# Side-chain preferences of a nanobody against a putative Se/S carrier protein

An aspartate on an exposed strand stands out at this site, meeting an arginine, a lysine and a tyrosine of the starting nanobody at once. It belongs to the target, a putative Se/S carrier protein-like domain-containing protein from Paenibacillaceae, and lies where an acidic surface gives way to a hydrophobic one. All structures and binding effects described here are predicted by computation, and none has been measured.

Target sequence: MEDSLVMAFDSTQQALRAEMLLEYADIENDMFPTPKEITAGCALSLQFPAAELEQVRQIVREEQVEIRGIFQNNQGRYELLVQPT

Starting nanobody sequence: EVQLVESGGGLVQPGGSLRLSCAASGFLGELTYDSWVRQAPGKGLEWIGRIKLSGRTKYNPSLKSLVTISRDNSKNTLYLQMNSLRAEDTATYYCAREELPFLDPASGLFRIEDYWGQGTTVTVSS

Here is the predicted structure of the unmutated complex.
Amino acid sequence: MEDSLVMAFDSTQQALRAEMLLEYADIENDMFPTPKEITAGCALSLQFPAAELEQVRQIVREEQVEIRGIFQNNQGRYELLVQPT
Amino acid sequence: EVQLVESGGGLVQPGGSLRLSCAASGFLGELTYDSWVRQAPGKGLEWIGRIKLSGRTKYNPSLKSLVTISRDNSKNTLYLQMNSLRAEDTATYYCAREELPFLDPASGLFRIEDYWGQGTTVTVSS
């Protein structure tokens, strides 16, 4: 079982845009509400396989996707791996 | 106002095949996830898999070789193809739809809406 990462967004439009970009790149992903540990507000996140991190980072950089960050879930604790853009 | 109605269940012999249908009414958005779930008599719910609007599927690893999920967006219909059926596949099969609503700034609420069909029963017996 491969670990997953969480890419969190403050903008619904950026979350939808990112989902489309990951679909186009053939990267497995699932949209879900951002965990409250990451933000108290209503927000969306994408879950994707940790093995895809470098490709996802490249997409975020090249397409100038605005993200709150990419987090690792360590038994309910979300640790920031990739800083906000 | 999303409604889901499963059909295609019935009695089938071991080794047989069956295709279940799930007719859906309502809006198809980019964040729509459609799933099949089953419940064998006396057991809990078992997730079979889901399909996104794009057609990308994800399956329960223990069932992946036995099932295929597909959809026809023009008919708003979801399908479950099952092959090489065994007695342990006897269950009630449900389709379910998960939609992520957009955040409504007037209400300040964000919700995930889940809709379930009433189920269709498959019995595998000789």

Numbering runs sequentially along each chain and follows no antibody scheme. Each round makes swaps in the incumbent, the best nanobody so far, and is judged against it.

1. Glutamate 30 to aspartate in CDR1 is paired with leucine 103 to proline in CDR3. Glu30 grazes target Leu16, and Leu103 rests on target Cys42. Predicted binding is about the same, and the starting design remains the incumbent. Asp30 has no lasting contact and Pro103 only brushes target Thr12, which suggests that the leucine's contact contributes little.

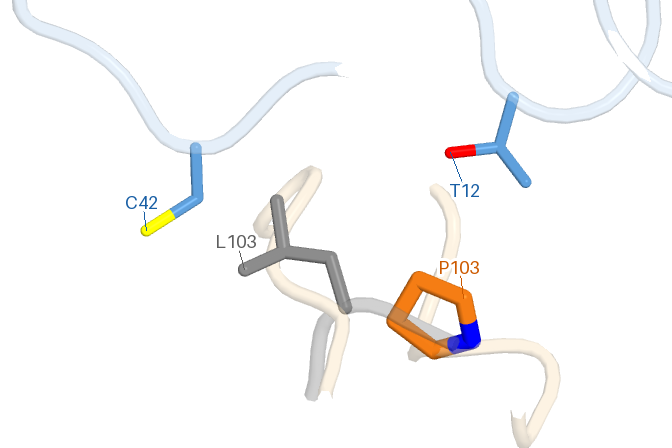
Leucine 103 to proline near target Thr12 and Cys42, with the old side chain gray, the new one orange and target residues blue. In every panel, a dashed line is a polar contact in that particular model; some don't hold up in repeat predictions, and the text doesn't count them.

2. The swaps are lysine 52 to asparagine in CDR2 and phenylalanine 110 to leucine in CDR3. Lys52 forms salt bridges with target Glu19 and Glu23 and hydrogen-bonds to Asn29, while Phe110 lies against target Pro33, Cys42 and Leu44. Predicted affinity falls. The variant cannot be placed reliably on the target, and either the lost charge or the smaller hydrophobic side chain could be responsible.

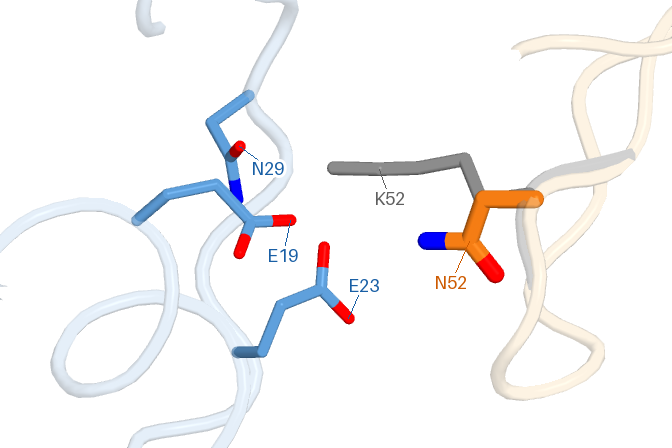
Lysine 52 to asparagine, overlaid on the incumbent's pose, with target Glu19, Glu23 and Asn29.

3. CDR3 receives proline 101 to arginine and isoleucine 112 to phenylalanine. Pro101 has no stable partner, and Ile112 touches only target Pro33. The variant is predicted to bind far more tightly and becomes the incumbent. Phe112 spreads across target Met31, Phe32, Pro33 and Leu44, whereas Arg101 makes no lasting contact. Binder Leu100 moves from target Met31 to Leu44, and binder Phe102 reaches target Thr12. The ring plausibly fills the hydrophobic patch better, although replacing the proline may also matter.

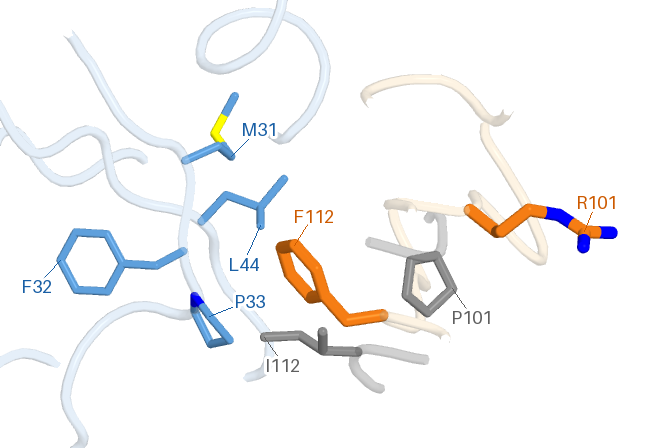
Isoleucine 112 to phenylalanine and proline 101 to arginine, with target Met31, Phe32, Pro33 and Leu44.

4. Lysine 52 to arginine accompanies phenylalanine 112 to isoleucine, altering the partner of target Glu19, Glu23 and Asn29 along with the ring on the hydrophobic patch. Predicted binding is much weaker. No dependable complex emerges. Since the positive charge is kept, the likely causes are the missing ring, arginine's bulkier head group, or both.

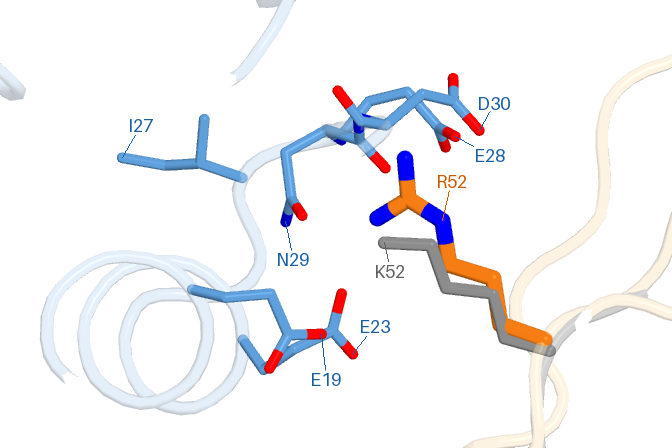
Lysine 52 to arginine, overlaid on the incumbent's pose, near target Glu19, Glu23 and Asn29.

5. This round combines leucine 31 to phenylalanine with phenylalanine 112 to tyrosine. Leu31, in CDR1, sits against target Leu16, Glu19 and Met31, and Phe112 covers the patch around target Pro33. Predicted affinity hardly moves, and neither swap is kept. Phe31 retains the leucine's partners, while Tyr112 retains only Pro33. Some polar bonds to target Glu19 and Glu23 disappear, but binder Leu100 and Phe110 pick up target Met31 and Pro33 respectively, which may compensate.

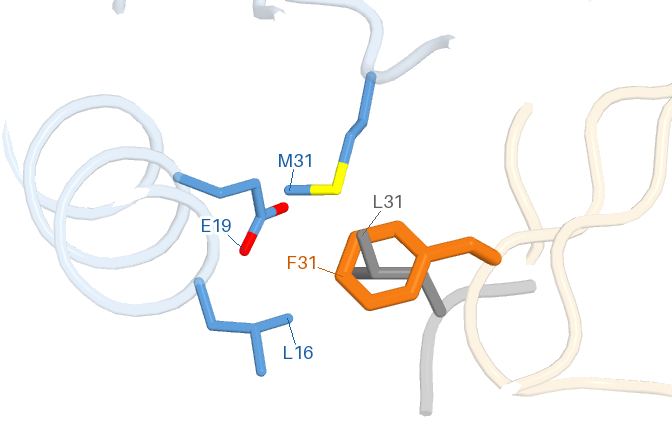
Leucine 31 to phenylalanine, with target Leu16, Glu19 and Met31.

6. The single swap is arginine 56 to histidine. This CDR2 arginine forms salt bridges with target Glu23 and Asp26, hydrogen-bonds to the Glu23 backbone and lies along Glu28. The change is expected to hurt greatly. The nanobody adopts a different pose in which His56 has no steady partner, probably because a short, mostly neutral ring cannot span the acidic groups.

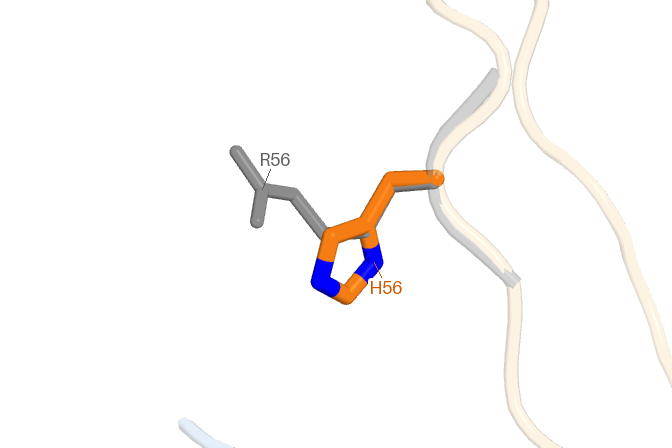
Arginine 56 to histidine, with the incumbent overlaid on the variant's pose.

7. Lysine 58 to tyrosine replaces a CDR2 residue that forms a salt bridge with target Asp30. Predicted affinity falls sharply. The variant's placement is too uncertain to assign contacts, but a neutral ring is presumably a poor partner for the aspartate.

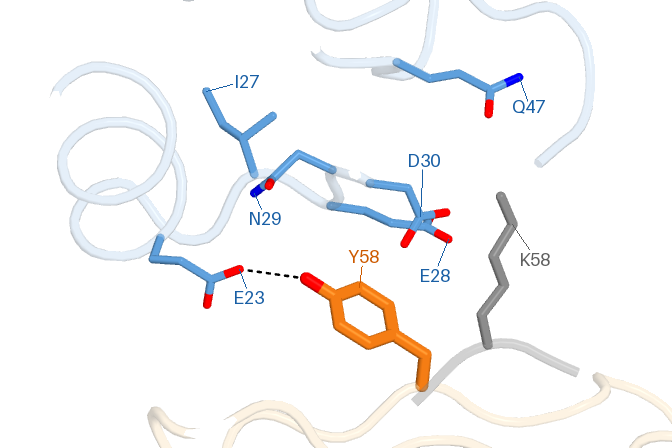
Lysine 58 to tyrosine, with target residues including Glu28, Asp30 and Gln47.

8. CDR1 takes leucine 31 to valine and tyrosine 33 to leucine. Leu31 contacts target Leu16, Glu19 and Met31, and Tyr33 hydrogen-bonds to that methionine's backbone. The design is predicted to bind far more weakly. Neither new residue holds a contact, and binder Phe110 and Phe112 lose target Thr12 and Met31 respectively. Valine's shorter reach and leucine's lack of a hydroxyl could each contribute.

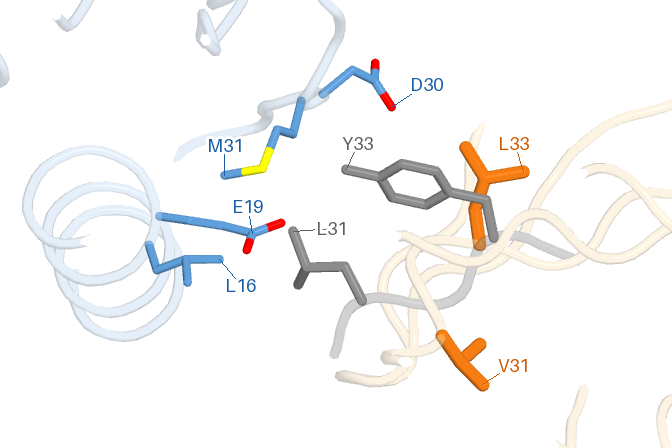
Leucine 31 to valine and tyrosine 33 to leucine, with target Leu16, Glu19, Asp30 and Met31.

9. Phenylalanine 102 to leucine changes a CDR3 residue resting on Thr12 and Leu16 of the target helix. Predicted binding is stronger, and the swap is carried forward. Leu102 only skims Thr12, and binder Phe110 loses its own contact with that threonine. The contacts do not explain the gain, though a smaller side chain may be easier to accommodate beside the helix.

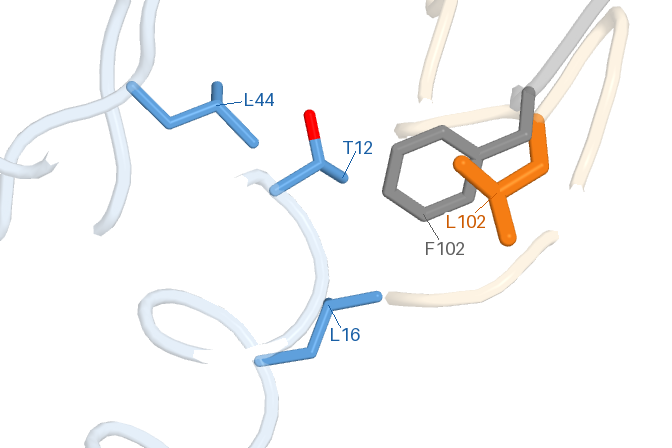
Phenylalanine 102 to leucine, with target Thr12, Leu16 and Leu44.

10. Leucine 31 to phenylalanine is now joined by lysine 52 to asparagine. The leucine meets target Leu16, Glu19 and Met31, and the lysine bonds to target Glu19, Glu23 and Asn29. Predicted affinity falls steeply, and no trustworthy pose is found. Because Phe31 is tolerated in round 5, suspicion rests mainly on losing the lysine.

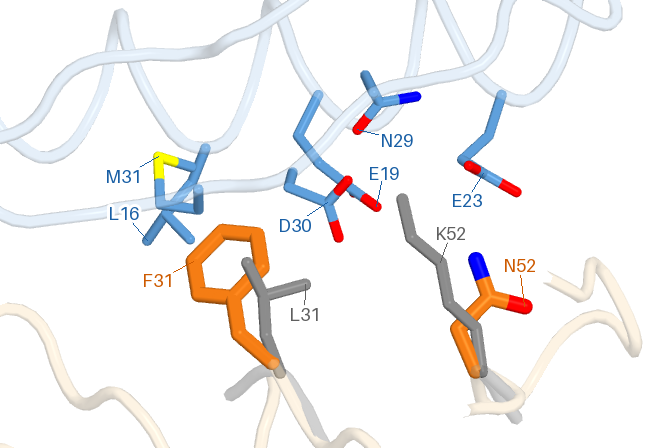
Leucine 31 to phenylalanine and lysine 52 to asparagine, overlaid on the incumbent's pose, near target Leu16, Glu19, Glu23 and Asn29.

11. Leucine 31 to glutamine comes with phenylalanine 112 to isoleucine. Both old residues touch target Met31, with the leucine extending to the helix and the phenylalanine to Pro33 and Leu44. Together the swaps are expected to hurt. The nanobody docks differently, with Gln31 grazing target Met20 and Tyr24 and Ile112 against target Arg17, Met20 and Leu21. Reduced hydrophobic cover around Met31 may leave the original pose without an anchor.

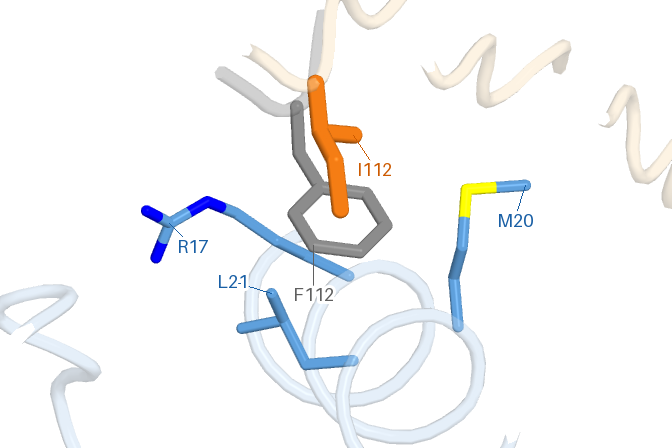
Phenylalanine 112 to isoleucine, with the incumbent overlaid on the variant's pose, beside target Arg17, Met20 and Leu21.

12. Lysine 52 to serine is combined with phenylalanine 112 to isoleucine. The lysine engages target Glu19, Glu23 and Asn29, and the ring covers the patch around target Pro33. Predicted binding is far weaker. No convincing pose results, as might follow from removing a charged anchor and shrinking a hydrophobic one, but their shares cannot be separated.

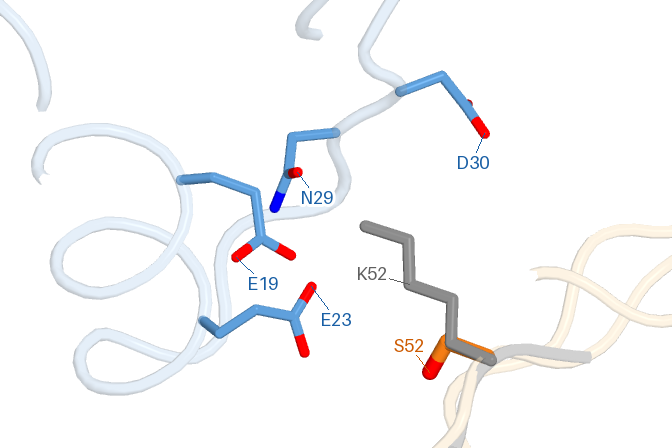
Lysine 52 to serine, overlaid on the incumbent's pose, with target Glu19, Glu23, Asn29 and Asp30.

13. The round pairs arginine 50 to serine in CDR2 with glycine 108 to threonine in CDR3. Arg50 forms salt bridges with target Glu28 and Asp30 and bonds to the Asn29 backbone, while the Gly108 backbone hydrogen-bonds to target Thr12. Predicted affinity falls a long way. The binding geometry is unresolved, but serine cannot replace the charge, and threonine may strain the loop.

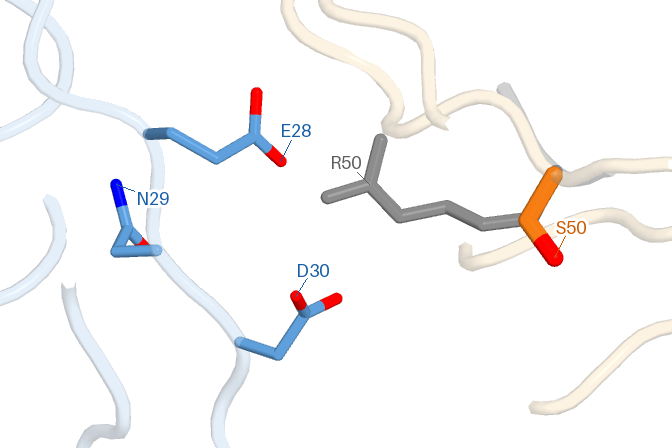
Arginine 50 to serine, overlaid on the incumbent's pose, with target Glu28, Asn29 and Asp30.

14. Glycine 108 to tyrosine alters only the residue whose backbone bonds to target Thr12. The variant is predicted to bind more weakly. Tyr108 lies against target Thr12 and Gln13, but the hydrogen bond is gone. Glycine probably allows a close backbone approach that is worth more than the added surface.

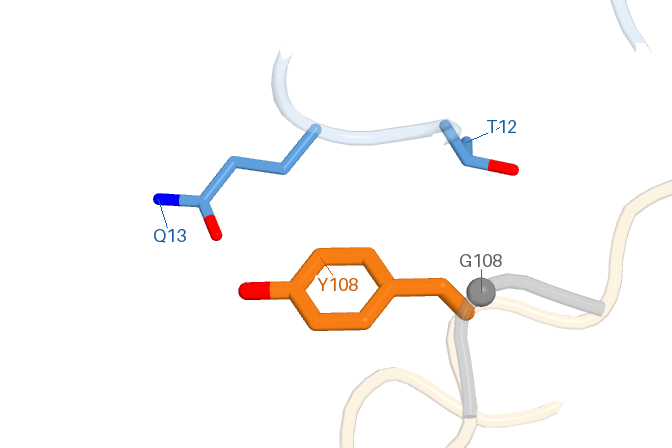
Glycine 108 to tyrosine, with target Thr12 and Gln13.

15. Threonine 57 to alanine in CDR2 accompanies glutamate 98 to arginine in CDR3. Thr57 brushes target Glu28, and Glu98 has no regular contact. Predicted affinity rises, and both swaps enter the incumbent. Ala57 still skims Glu28, and Arg98 just reaches target Pro33. Such light contacts explain little. The charge reversal may suit an acidic target, but neither swap is tested alone.

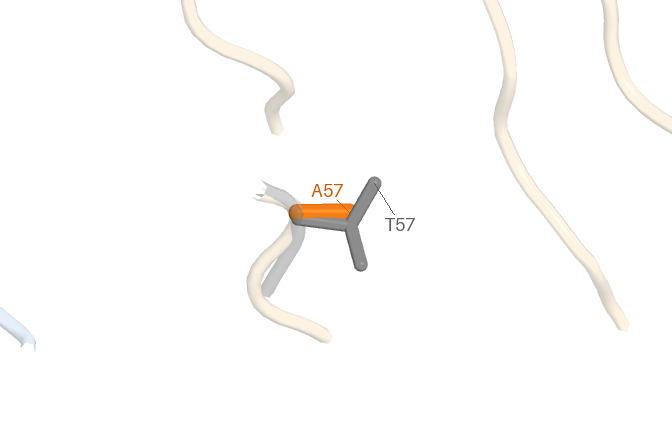
Threonine 57 to alanine in close-up.

16. Leucine 102 to tyrosine replaces a side chain in light contact with target Thr12 and Leu16. This swap is expected to hurt considerably. Tyr102 settles on Thr12 and binder Leu109 gains target Cys42, but binder Arg56 loses its packing against target Glu28, as does Phe112 against target Met31. Taken with round 9, this suggests that an aromatic ring here disturbs the fit elsewhere.

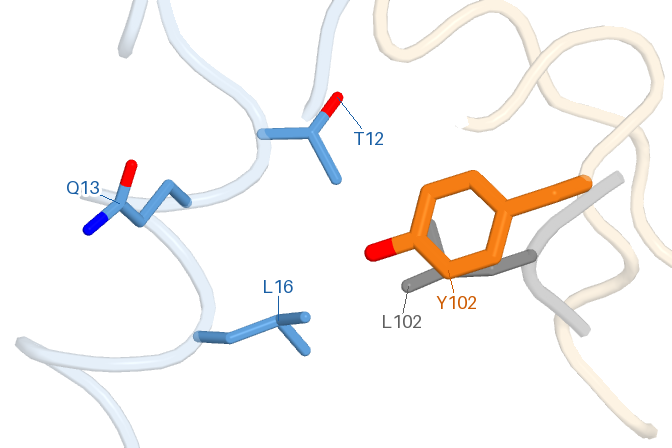
Leucine 102 to tyrosine, with target Thr12, Gln13 and Leu16.

17. The swaps are glutamate 30 to tyrosine and lysine 58 to tyrosine. Glu30 lies at the edge of target Leu16, and Lys58 pairs with target Asp30. Predicted binding is much weaker. Tyr30 rests on Leu16 and Tyr58 on target Glu28, which binder Arg56 no longer covers. In keeping with round 7, the new packing seems unable to repay the lost salt bridge.

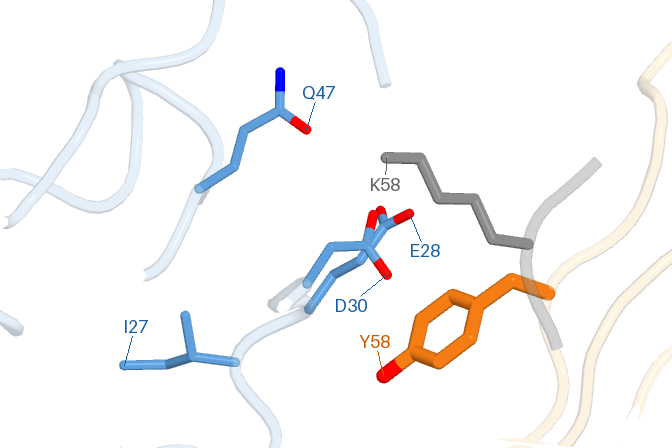
Lysine 58 to tyrosine, with target Ile27, Glu28, Asp30 and Gln47.

18. Arginine 98 to isoleucine changes a residue that only grazes target Pro33. Predicted affinity falls markedly. Ile98 makes no lasting contact and the pose shifts, parting binder Leu31 from target Leu16, Arg56 from the target Glu23 backbone, and Phe112 from target Met31. The arginine may act through longer-range attraction or by supporting the shape of CDR3.

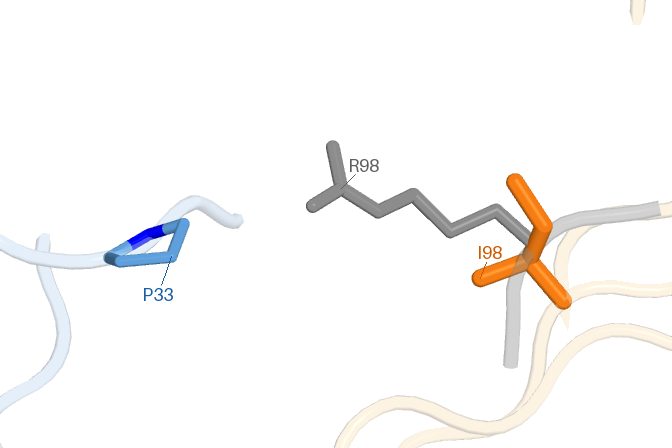
Arginine 98 to isoleucine, with target Pro33.

The best design is the incumbent from round 15, which is predicted to bind far more tightly than the start and has a confidently modelled interface. It carries threonine 57 to alanine, glutamate 98 to arginine, proline 101 to arginine, phenylalanine 102 to leucine and isoleucine 112 to phenylalanine.

Final nanobody sequence: EVQLVESGGGLVQPGGSLRLSCAASGFLGELTYDSWVRQAPGKGLEWIGRIKLSGRAKYNPSLKSLVTISRDNSKNTLYLQMNSLRAEDTATYYCARRELRLLDPASGLFRFEDYWGQGTTVTVSS

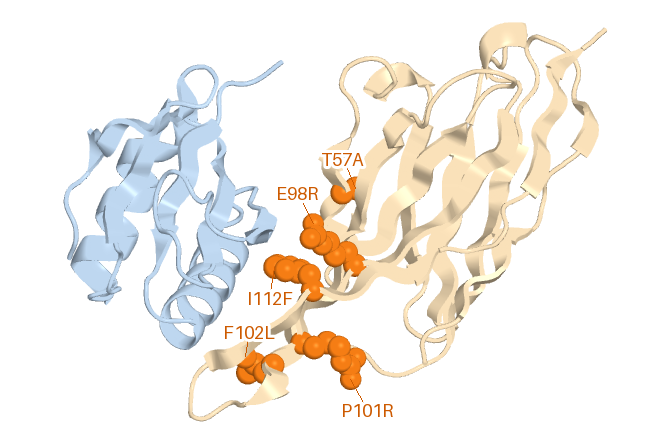
The final complex, with the target pale blue, the binder pale orange and side chains that differ from the start as orange spheres.

The predictions favor a basic CDR2 facing the target's acidic surface, with binder Arg50 on Glu28 and Asp30, Lys52 on Glu23 and Asn29, Arg56 on Glu23 and Asp26, and Lys58 on Asp30. Single swaps support Arg56 and Lys58 directly, whereas the case for Arg50 and Lys52 rests on paired swaps.

On the target's hydrophobic patch around Met31, Pro33 and Leu44, they favor an aromatic residue at binder position 112, with phenylalanine giving the broadest cover, supported by Leu100 and Phe110. In CDR1, position 31 suits a sizeable hydrophobic side chain, and Tyr33 supplies a hydrogen bond to the target backbone. Elsewhere in CDR3, the preferred residues are arginine at 98, leucine at 102 and glycine at 108.

The predictions disfavor neutralizing the CDR2 charges, shrinking binder residues 31 and 33 together, and placing aromatic rings at 102 or 108. Extra packing at the rim is not expected to help when it costs a salt bridge, a backbone hydrogen bond or the fit over target Met31.